# Mutating a nanobody against a Xenorhabdus CopG-family ribbon-helix-helix protein

Target sequence: MTQDKHVRRSRLPRGMASKNPVMMRLSDDEYEELNVIAIRESRSMSSMARIIYLNAVKIALDGHVRCSNLPRRDRSKNKLVAMRLSNVELAELYLIAEREDRPISNMARILYLSSVENFR

Starting nanobody, numbered sequentially along the chain: QVQLQESGGGLVQPGGSLRLSCAASGSISSFRTVGWYRQPPGKQREWVATISRKGLTAYADSVKGRFAISRDNAKNTVYLQMNDLKPEDTAVYYCNARSSTRESWGQGTQVTVSS

Modelled complex:
């Protein structure tokens, strides 16, 4: 009655855990590409950015793939995109950022850019 | 279905130390990450420290340099060594284990830092 149900349902509400905004800067071209993908997938830009980003995190954590050498094209002012990460997702970002010796926002952008091609 | 059980909490004076344990009912190496989270009184749960399958570690800024996470695969246990404890570290501490598709939480252990 209590323990089996408790074990199967021992997660905290996701809304309470999903309050860690992580900002990344995209070029105008990168931002527009995200917008096109987000519209196609019927998602907000923030939600789509998070999905693309998380796909890269899975690869970086499991396969130990270096995420270090993505091209940077900055033709105009940088645009900010916020992603809302759960506490556990934030922990994963910190793990990768520590390994790569990079600031959190910079690491998030690199991870996002490493995966966006898979969504085009 | 892996079960997690925390232990090692208690009452300690400021500046003291405690070691928390998170024992898993199955192989701990099947998880991508294992981490510690805490919920201070009246506040939201917050991340503390995480260790990956390969031994990479990361810490929240508030505990960096004072806490150390480690794992013992033979014992299916993850530890949190907490040094130089402060009243602000008072919280229920939860263990979390996560694979690509599954997530498990323990029931928590109380840590109270009080003079």
């Amino acid at each position: 009655m209590t323990q089996d149900k408790h074990v199967r349902r021992s997660r905290l509400p996701r809304g309470m855990a999903s309050k860690n905004p992580v900002m990344m800067r995209l070029s105008d071209d990168e931002y527009e590409e995200l917008n096109v993908i987000a519209i196609r997938e019927s998602r907000s830009m923030s939600s789509m950015a998070r999905i693309i980003y998380l796909n890269a995190v899975k690869i970086a954590l499991d396969g130990h793939v270096r995420c270090s050498n993505l091209p940077r094209r900055d033709r105009s002012k940088n645009k900010l995109v916020a992603m809302r990460l759960s506490n556990v997702e934030l922990a994963e970002l910190y793990l990768i950022a520590e390994r790569e010796d990079r600031p959190i926002s910079n690491m998030a952008r690199i991870l996002y850019l490493s995966s966006v091609e898979n969504f085009r | 279905q892996v079960q997690l059980q925390e232990s090692g909490g208690g009452l300690v004076q400021p500046g003291g130390s405690l070691r928390l344990s998170c024992a898993a009912s199955g192989s701990i190496s099947s998880f991508r990450t294992v981490g510690w989270y805490r919920q201070p009184p009246g506040k939201q749960r917050e991340w503390v420290a995480t260790i990956s399958r390969k031994g990479l570690t990361a810490y929240a800024d508030s505990v960096k340099g004072r806490f150390a996470i480690s794992r013992d695969n033979a014992k299916n246990t993850v530890y949190l060594q907490m040094n130089d404890l402060k009243p602000e570290d008072t919280a229920v501490y939860y263990c979390n284990a996560r694979s690509s598709t599954r997530e498990s939480w323990g029931q928590g252990t109380q840590v109270t830092v009080s003079s």

All structures and binding effects described here were computed, not measured.

## Thr50Val

Thr50Val, in the nanobody's CDR2, was predicted to improve binding. Threonine had rested against the target's Ala91 and Leu95, and valine kept both contacts, while the binder's Ser52 also came to touch Leu95. Valine is about the size of threonine but has a methyl group in place of the hydroxyl, which probably suited these nonpolar neighbors better. This mutant became the current lead.

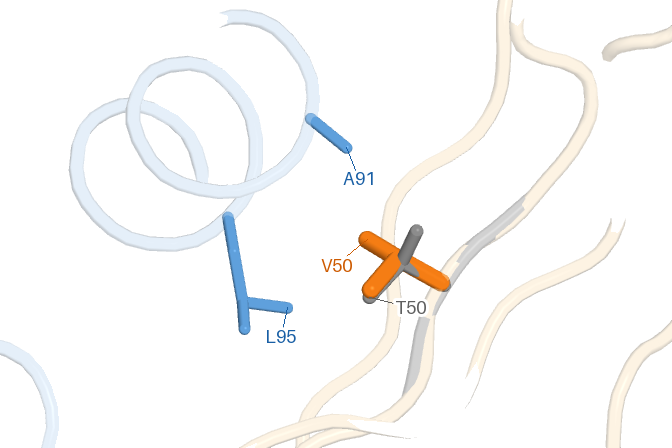
Thr50Val beside target Ala91 and Leu95, with the old side chain in gray, the new one in orange and target residues in blue. Each close-up shows one of several predicted models, with close polar atoms joined by dashes; the description keeps to bonds found in a majority of the models.

## Val50Tyr

With Val50Tyr, predicted affinity fell sharply. Valine had fitted against target Ala91 and Leu95, but the tyrosine mutant could not be placed reliably on the target. A large aromatic ring probably needed more room than this site offered. Val50 stayed.

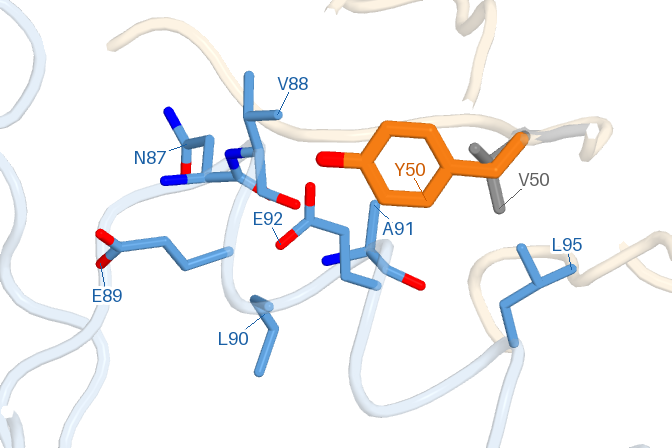
Val50Tyr overlaid on the earlier design's pose, with target residues including Ala91, Glu92 and Leu95.

## Arg32Tyr

Arg32Tyr, in CDR1, left predicted binding about the same. In the current lead, arginine only grazed target Lys58 and Leu61. Tyrosine lay against Leu61 and Asp62 and hydrogen-bonded to the latter, and the binder's Ser100 reached Lys58. These added contacts brought no clear computed benefit, so Arg32 was kept.

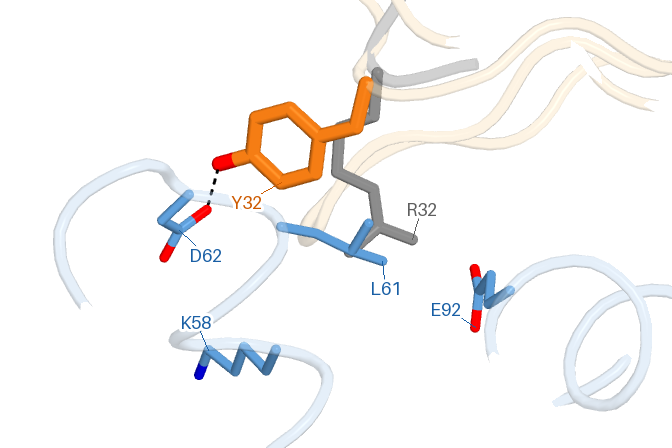
Arg32Tyr with target Lys58, Leu61, Asp62 and Glu92.

## Ala58Val

Ala58Val, in CDR2, was computed to be strongly unfavorable. Both alanine and valine touched target Tyr94 and Leu95, so the contacts alone did not explain the result. One possibility is that alanine's methyl group already filled the space, leaving no room for a branch. The mutation was dropped.

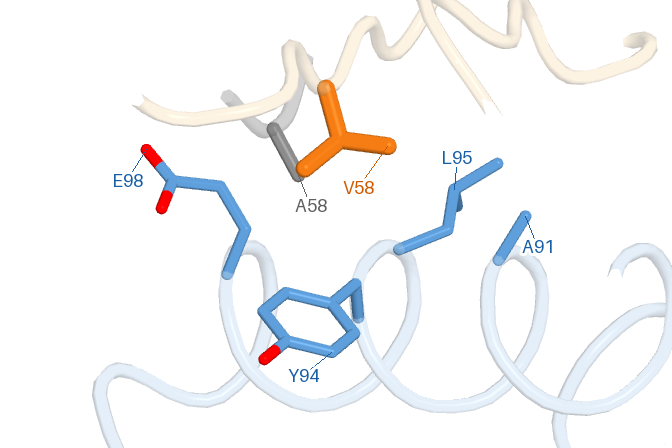
Ala58Val with target Ala91, Tyr94, Leu95 and Glu98.

## Arg98Gln

The CDR3 mutant Arg98Gln was predicted to bind far more weakly. Arginine had lain against target Val88 and formed salt bridges with Glu89 and Glu92, whereas the mutant had no dependable modelled position. Glutamine lacks the charge for salt bridges, and its polar amide may also have been a poor partner for Val88. The current lead kept Arg98.

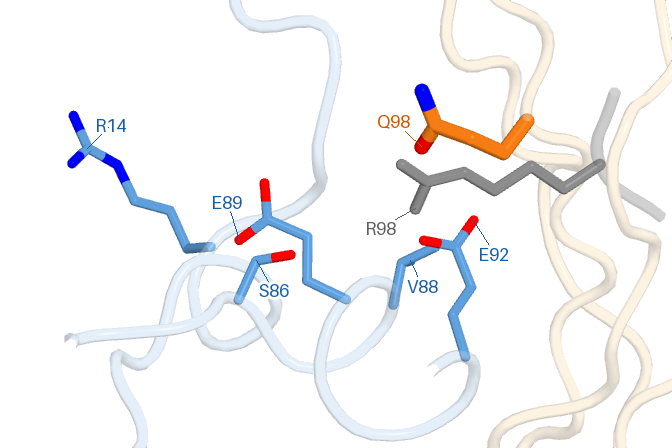
Arg98Gln with target residues including Val88, Glu89 and Glu92.

## Arg98Gly

Arg98Gly was expected to hurt binding. Glycine gave up the salt bridges and scarcely reached target Val88, and the nanobody shifted. Its Ala58 gained a contact with target Glu98, but its framework lost ground: Tyr37 left Val88, Trp47 left Ala91, and Arg45 lost its backbone hydrogen bond with Asn87. A side chain at binder position 98 thus seemed to help seat the framework, and glycine was not adopted.

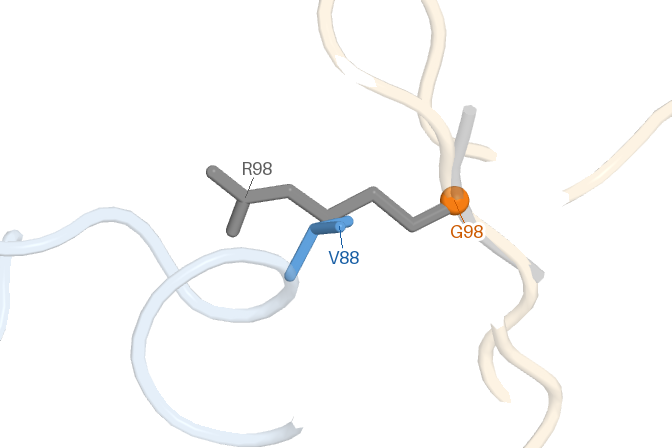
Arg98Gly near target Val88, with the previous binder superimposed on the new pose.

## Ala58Met

Ala58Met was predicted to impair binding severely. Alanine had nestled against target Tyr94 and Leu95, but with methionine no trustworthy arrangement emerged. Methionine is flexible and has no branch, which suggested that size itself was the difficulty here. Ala58 remained.

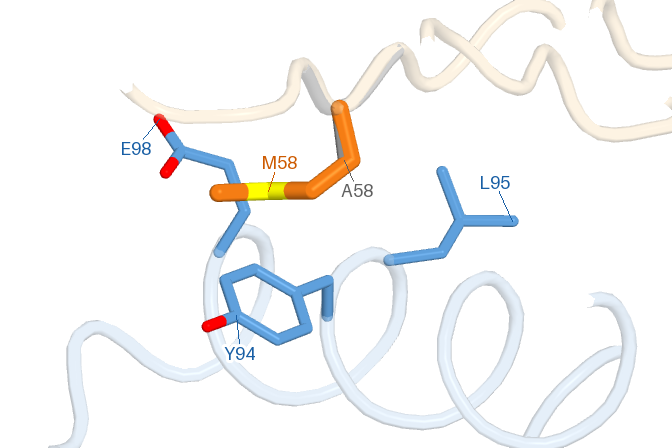
Ala58Met overlaid on the earlier design's pose, with target Tyr94, Leu95 and Glu98.

## Ala58Leu

Predicted affinity also fell steeply with Ala58Leu, which was set aside. In place of alanine's contacts with target Tyr94 and Leu95, there was again only an uncertain placement. Valine, methionine and leucine are all hydrophobic, like the surface they faced, but matching chemistry apparently could not make up for a lack of space.

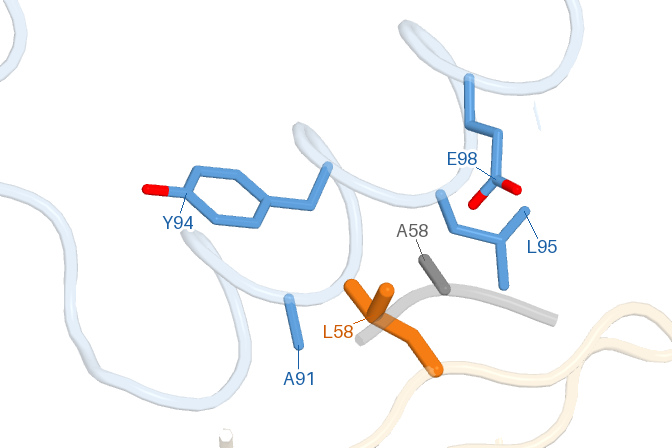
Ala58Leu with target Ala91, Tyr94, Leu95 and Glu98.

## Ser52Asp

Ser52Asp, in CDR2, was computed to be favorable. Serine had touched target Leu95, and aspartate did the same without gaining a salt bridge or hydrogen bond to the target. A carboxylate is no obvious partner for leucine, so the contacts left this gain unexplained. The mutant, carrying Val50 and Asp52, became the current lead.

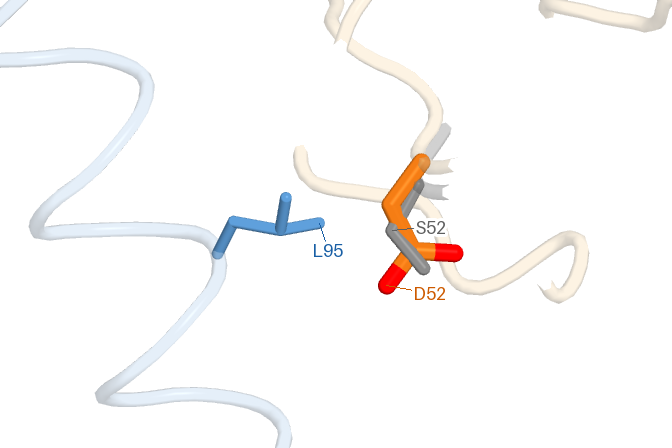
Ser52Asp beside target Leu95.

## Thr33Arg

Thr33Arg, in CDR1, was predicted to impair binding. Threonine had only brushed target Glu92 and Leu95, while arginine pressed against both, reached Leu61 and formed a salt bridge with Glu92. However, the nanobody moved: its Arg32 lost the Leu61 contact and the Glu92 salt bridge it had in the current lead, and its Tyr37 left Ala91. The new arginine seemed to take over its neighbor's partners at a cost to the overall fit. Thr33 was retained.

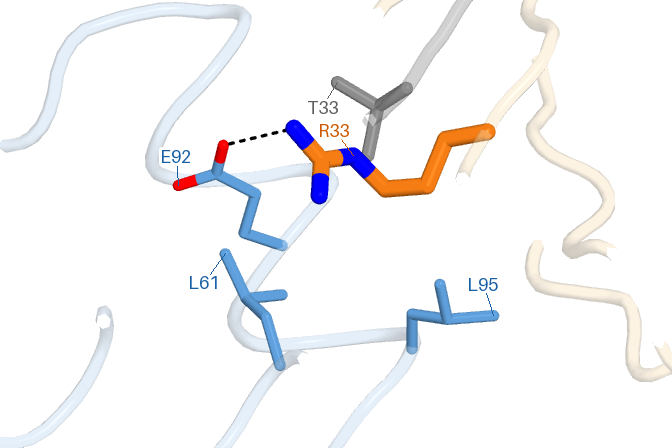
Thr33Arg with target Leu61, Glu92 and Leu95.

## Arg53Gly

Arg53Gly, in CDR2, was computed to be roughly neutral. Arginine had formed a salt bridge with target Asp62, whereas glycine made no consistent contact. The binder also shifted, and its Arg32 lost the salt bridge with target Glu92. These ion pairs may have contributed little, as is common when water competes for the charges. The current lead was unchanged.

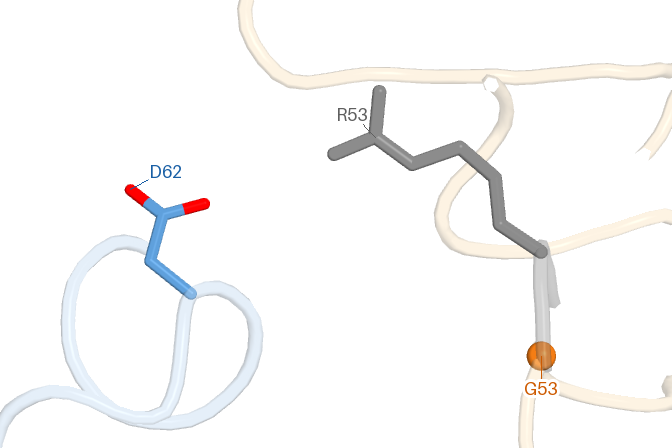
Arg53Gly near target Asp62.

## Arg53Lys

Predicted affinity held about level with Arg53Lys. Lysine preserved the positive charge but neither kept the salt bridge with target Asp62 nor found another steady partner. Together with the glycine result, this suggested that the salt bridge was dispensable. With nothing gained, Arg53 stayed.

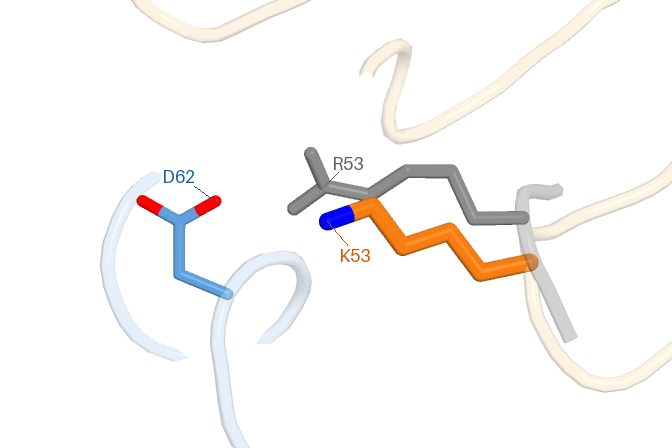
Arg53Lys near target Asp62.

## Arg98Leu

The Arg98Leu mutant was predicted to bind about as tightly as the current lead. In that lead, arginine touched target Val88 and Glu92 and paired with the latter's charge. Leucine kept only the Val88 contact, while the binder's Thr33 settled against Glu92 and hydrogen-bonded to it. A positive charge therefore seemed unnecessary if a nonpolar side chain covered Val88 and Glu92 had another partner. Leucine was not carried forward.

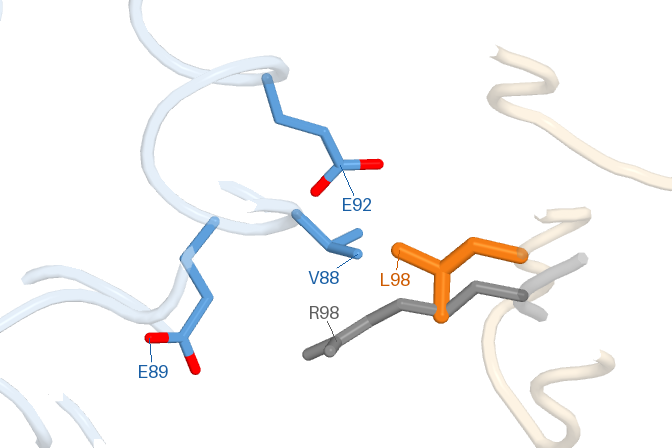
Arg98Leu with target Val88, Glu89 and Glu92.

## Arg98Gly with Asp52 present

Repeated in the lead containing Asp52, Arg98Gly was expected to hurt binding badly. Glycine lost arginine's hold on target Glu92 and hardly met Val88. As the nanobody shifted, its Tyr37 left target Val88 and Ala91, and its Arg45 lost the backbone hydrogen bond with Asn87.

New contacts evidently did not compensate: binder Tyr37 hydrogen-bonded to the backbone of target Asn87, binder Trp105 touched that same residue, and binder Ala58 met target Glu98. Unlike leucine, glycine had no side chain to cover Val88, a likely reason for the difference. It was again discarded.

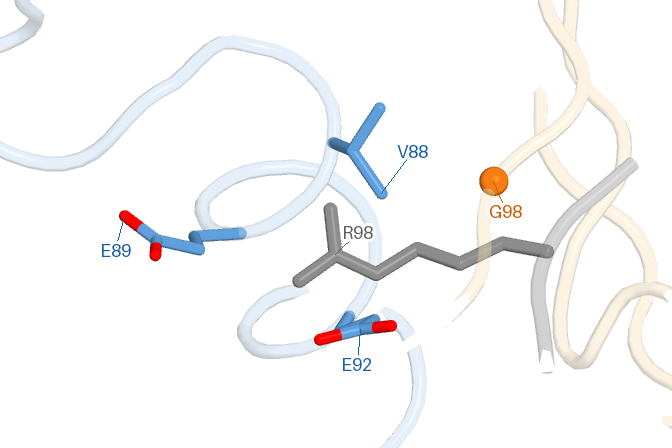
Arg98Gly with target Val88, Glu89 and Glu92.

## Val50Glu

Val50Glu was computed to be highly unfavorable. Valine's contacts with target Ala91 and Leu95 gave way to a complex that could not be modelled with confidence. Glutamate would have put a longer, charged side chain against a nonpolar patch, close to the like charge of target Glu92. Along with threonine and tyrosine, it pointed to a site that preferred something small and hydrophobic. Val50 was kept.

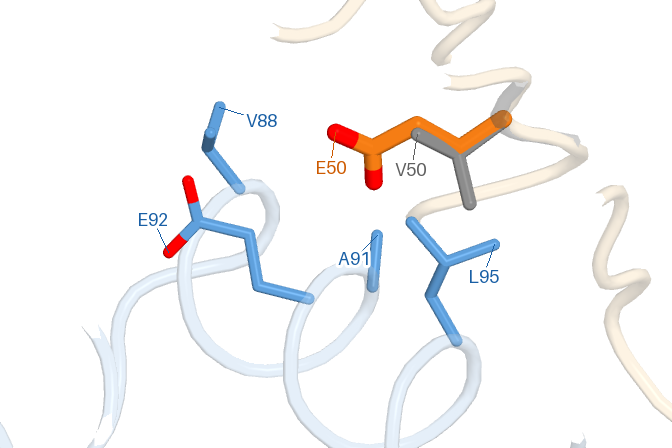
Val50Glu overlaid on the earlier design's pose, with target Val88, Ala91, Glu92 and Leu95.

## Arg98Met

Predicted affinity rose with Arg98Met. Methionine gave up arginine's contact and salt bridge with target Glu92 but stayed against Val88, and the binder's Thr33 again touched and hydrogen-bonded to Glu92. Leucine had made the same contacts, so they did not explain methionine's advantage. Its flexible, unbranched chain may simply have fitted Val88 better. This mutant became the current lead.

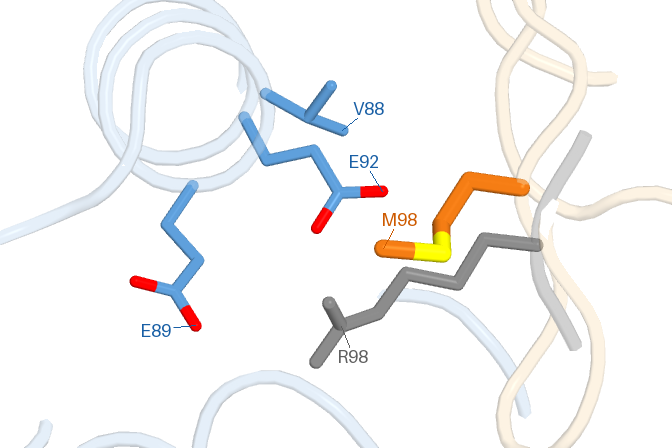
Arg98Met with target Val88, Glu89 and Glu92.

## The resulting nanobody

The best design combined Thr50Val, Ser52Asp and Arg98Met. It was predicted to bind far more tightly than the starting nanobody, and its interface was modelled with confidence.

Final sequence: QVQLQESGGGLVQPGGSLRLSCAASGSISSFRTVGWYRQPPGKQREWVAVIDRKGLTAYADSVKGRFAISRDNAKNTVYLQMNDLKPEDTAVYYCNAMSSTRESWGQGTQVTVSS

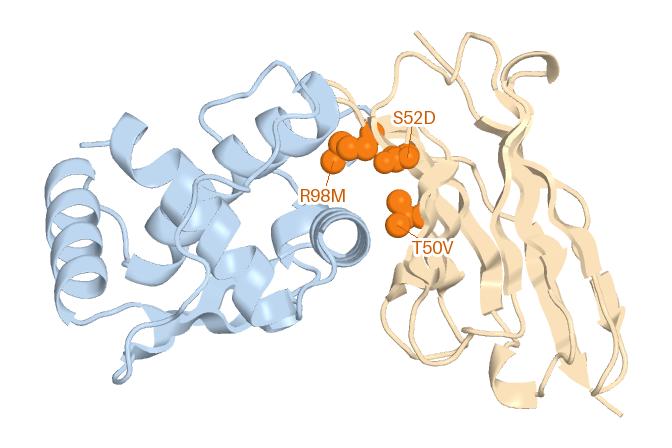
The final complex, with the target in pale blue, the binder in pale orange and the side chains that differ from the start as orange spheres.

## What this target wants from a binder

The predictions favored a close, largely nonpolar fit along the target helix bearing Val88, Ala91, Tyr94 and Leu95. At binder position 50, facing Ala91 and Leu95, small hydrophobic valine did best, while a large ring or a negative charge was strongly disfavored. Position 58, facing Tyr94 and Leu95, favored alanine over every larger residue tried. Position 98 needed a side chain able to cover Val88: methionine was preferred, arginine and leucine were acceptable, and glycine and glutamine were disfavored. Aspartate was preferred to serine at position 52, for reasons that remained unclear.

The binder's framework also carried the modelled interface, although it was never mutated. Tyr37, Trp47 and Trp105 lay along the same helix, and Arg45 made a backbone hydrogen bond with target Asn87. In CDR2, Leu56 met target Leu95 and Arg99.

Charge pairing appeared to matter less. Target Glu92 was served by binder Arg32 and a hydrogen bond from Thr33, where a bulkier arginine was disfavored, and the substitutions tried at positions 32 and 53 changed little. Overall, the predictions favored matching side-chain size to the helix surface and avoiding mutations that pulled the framework contacts apart, even when they added a salt bridge.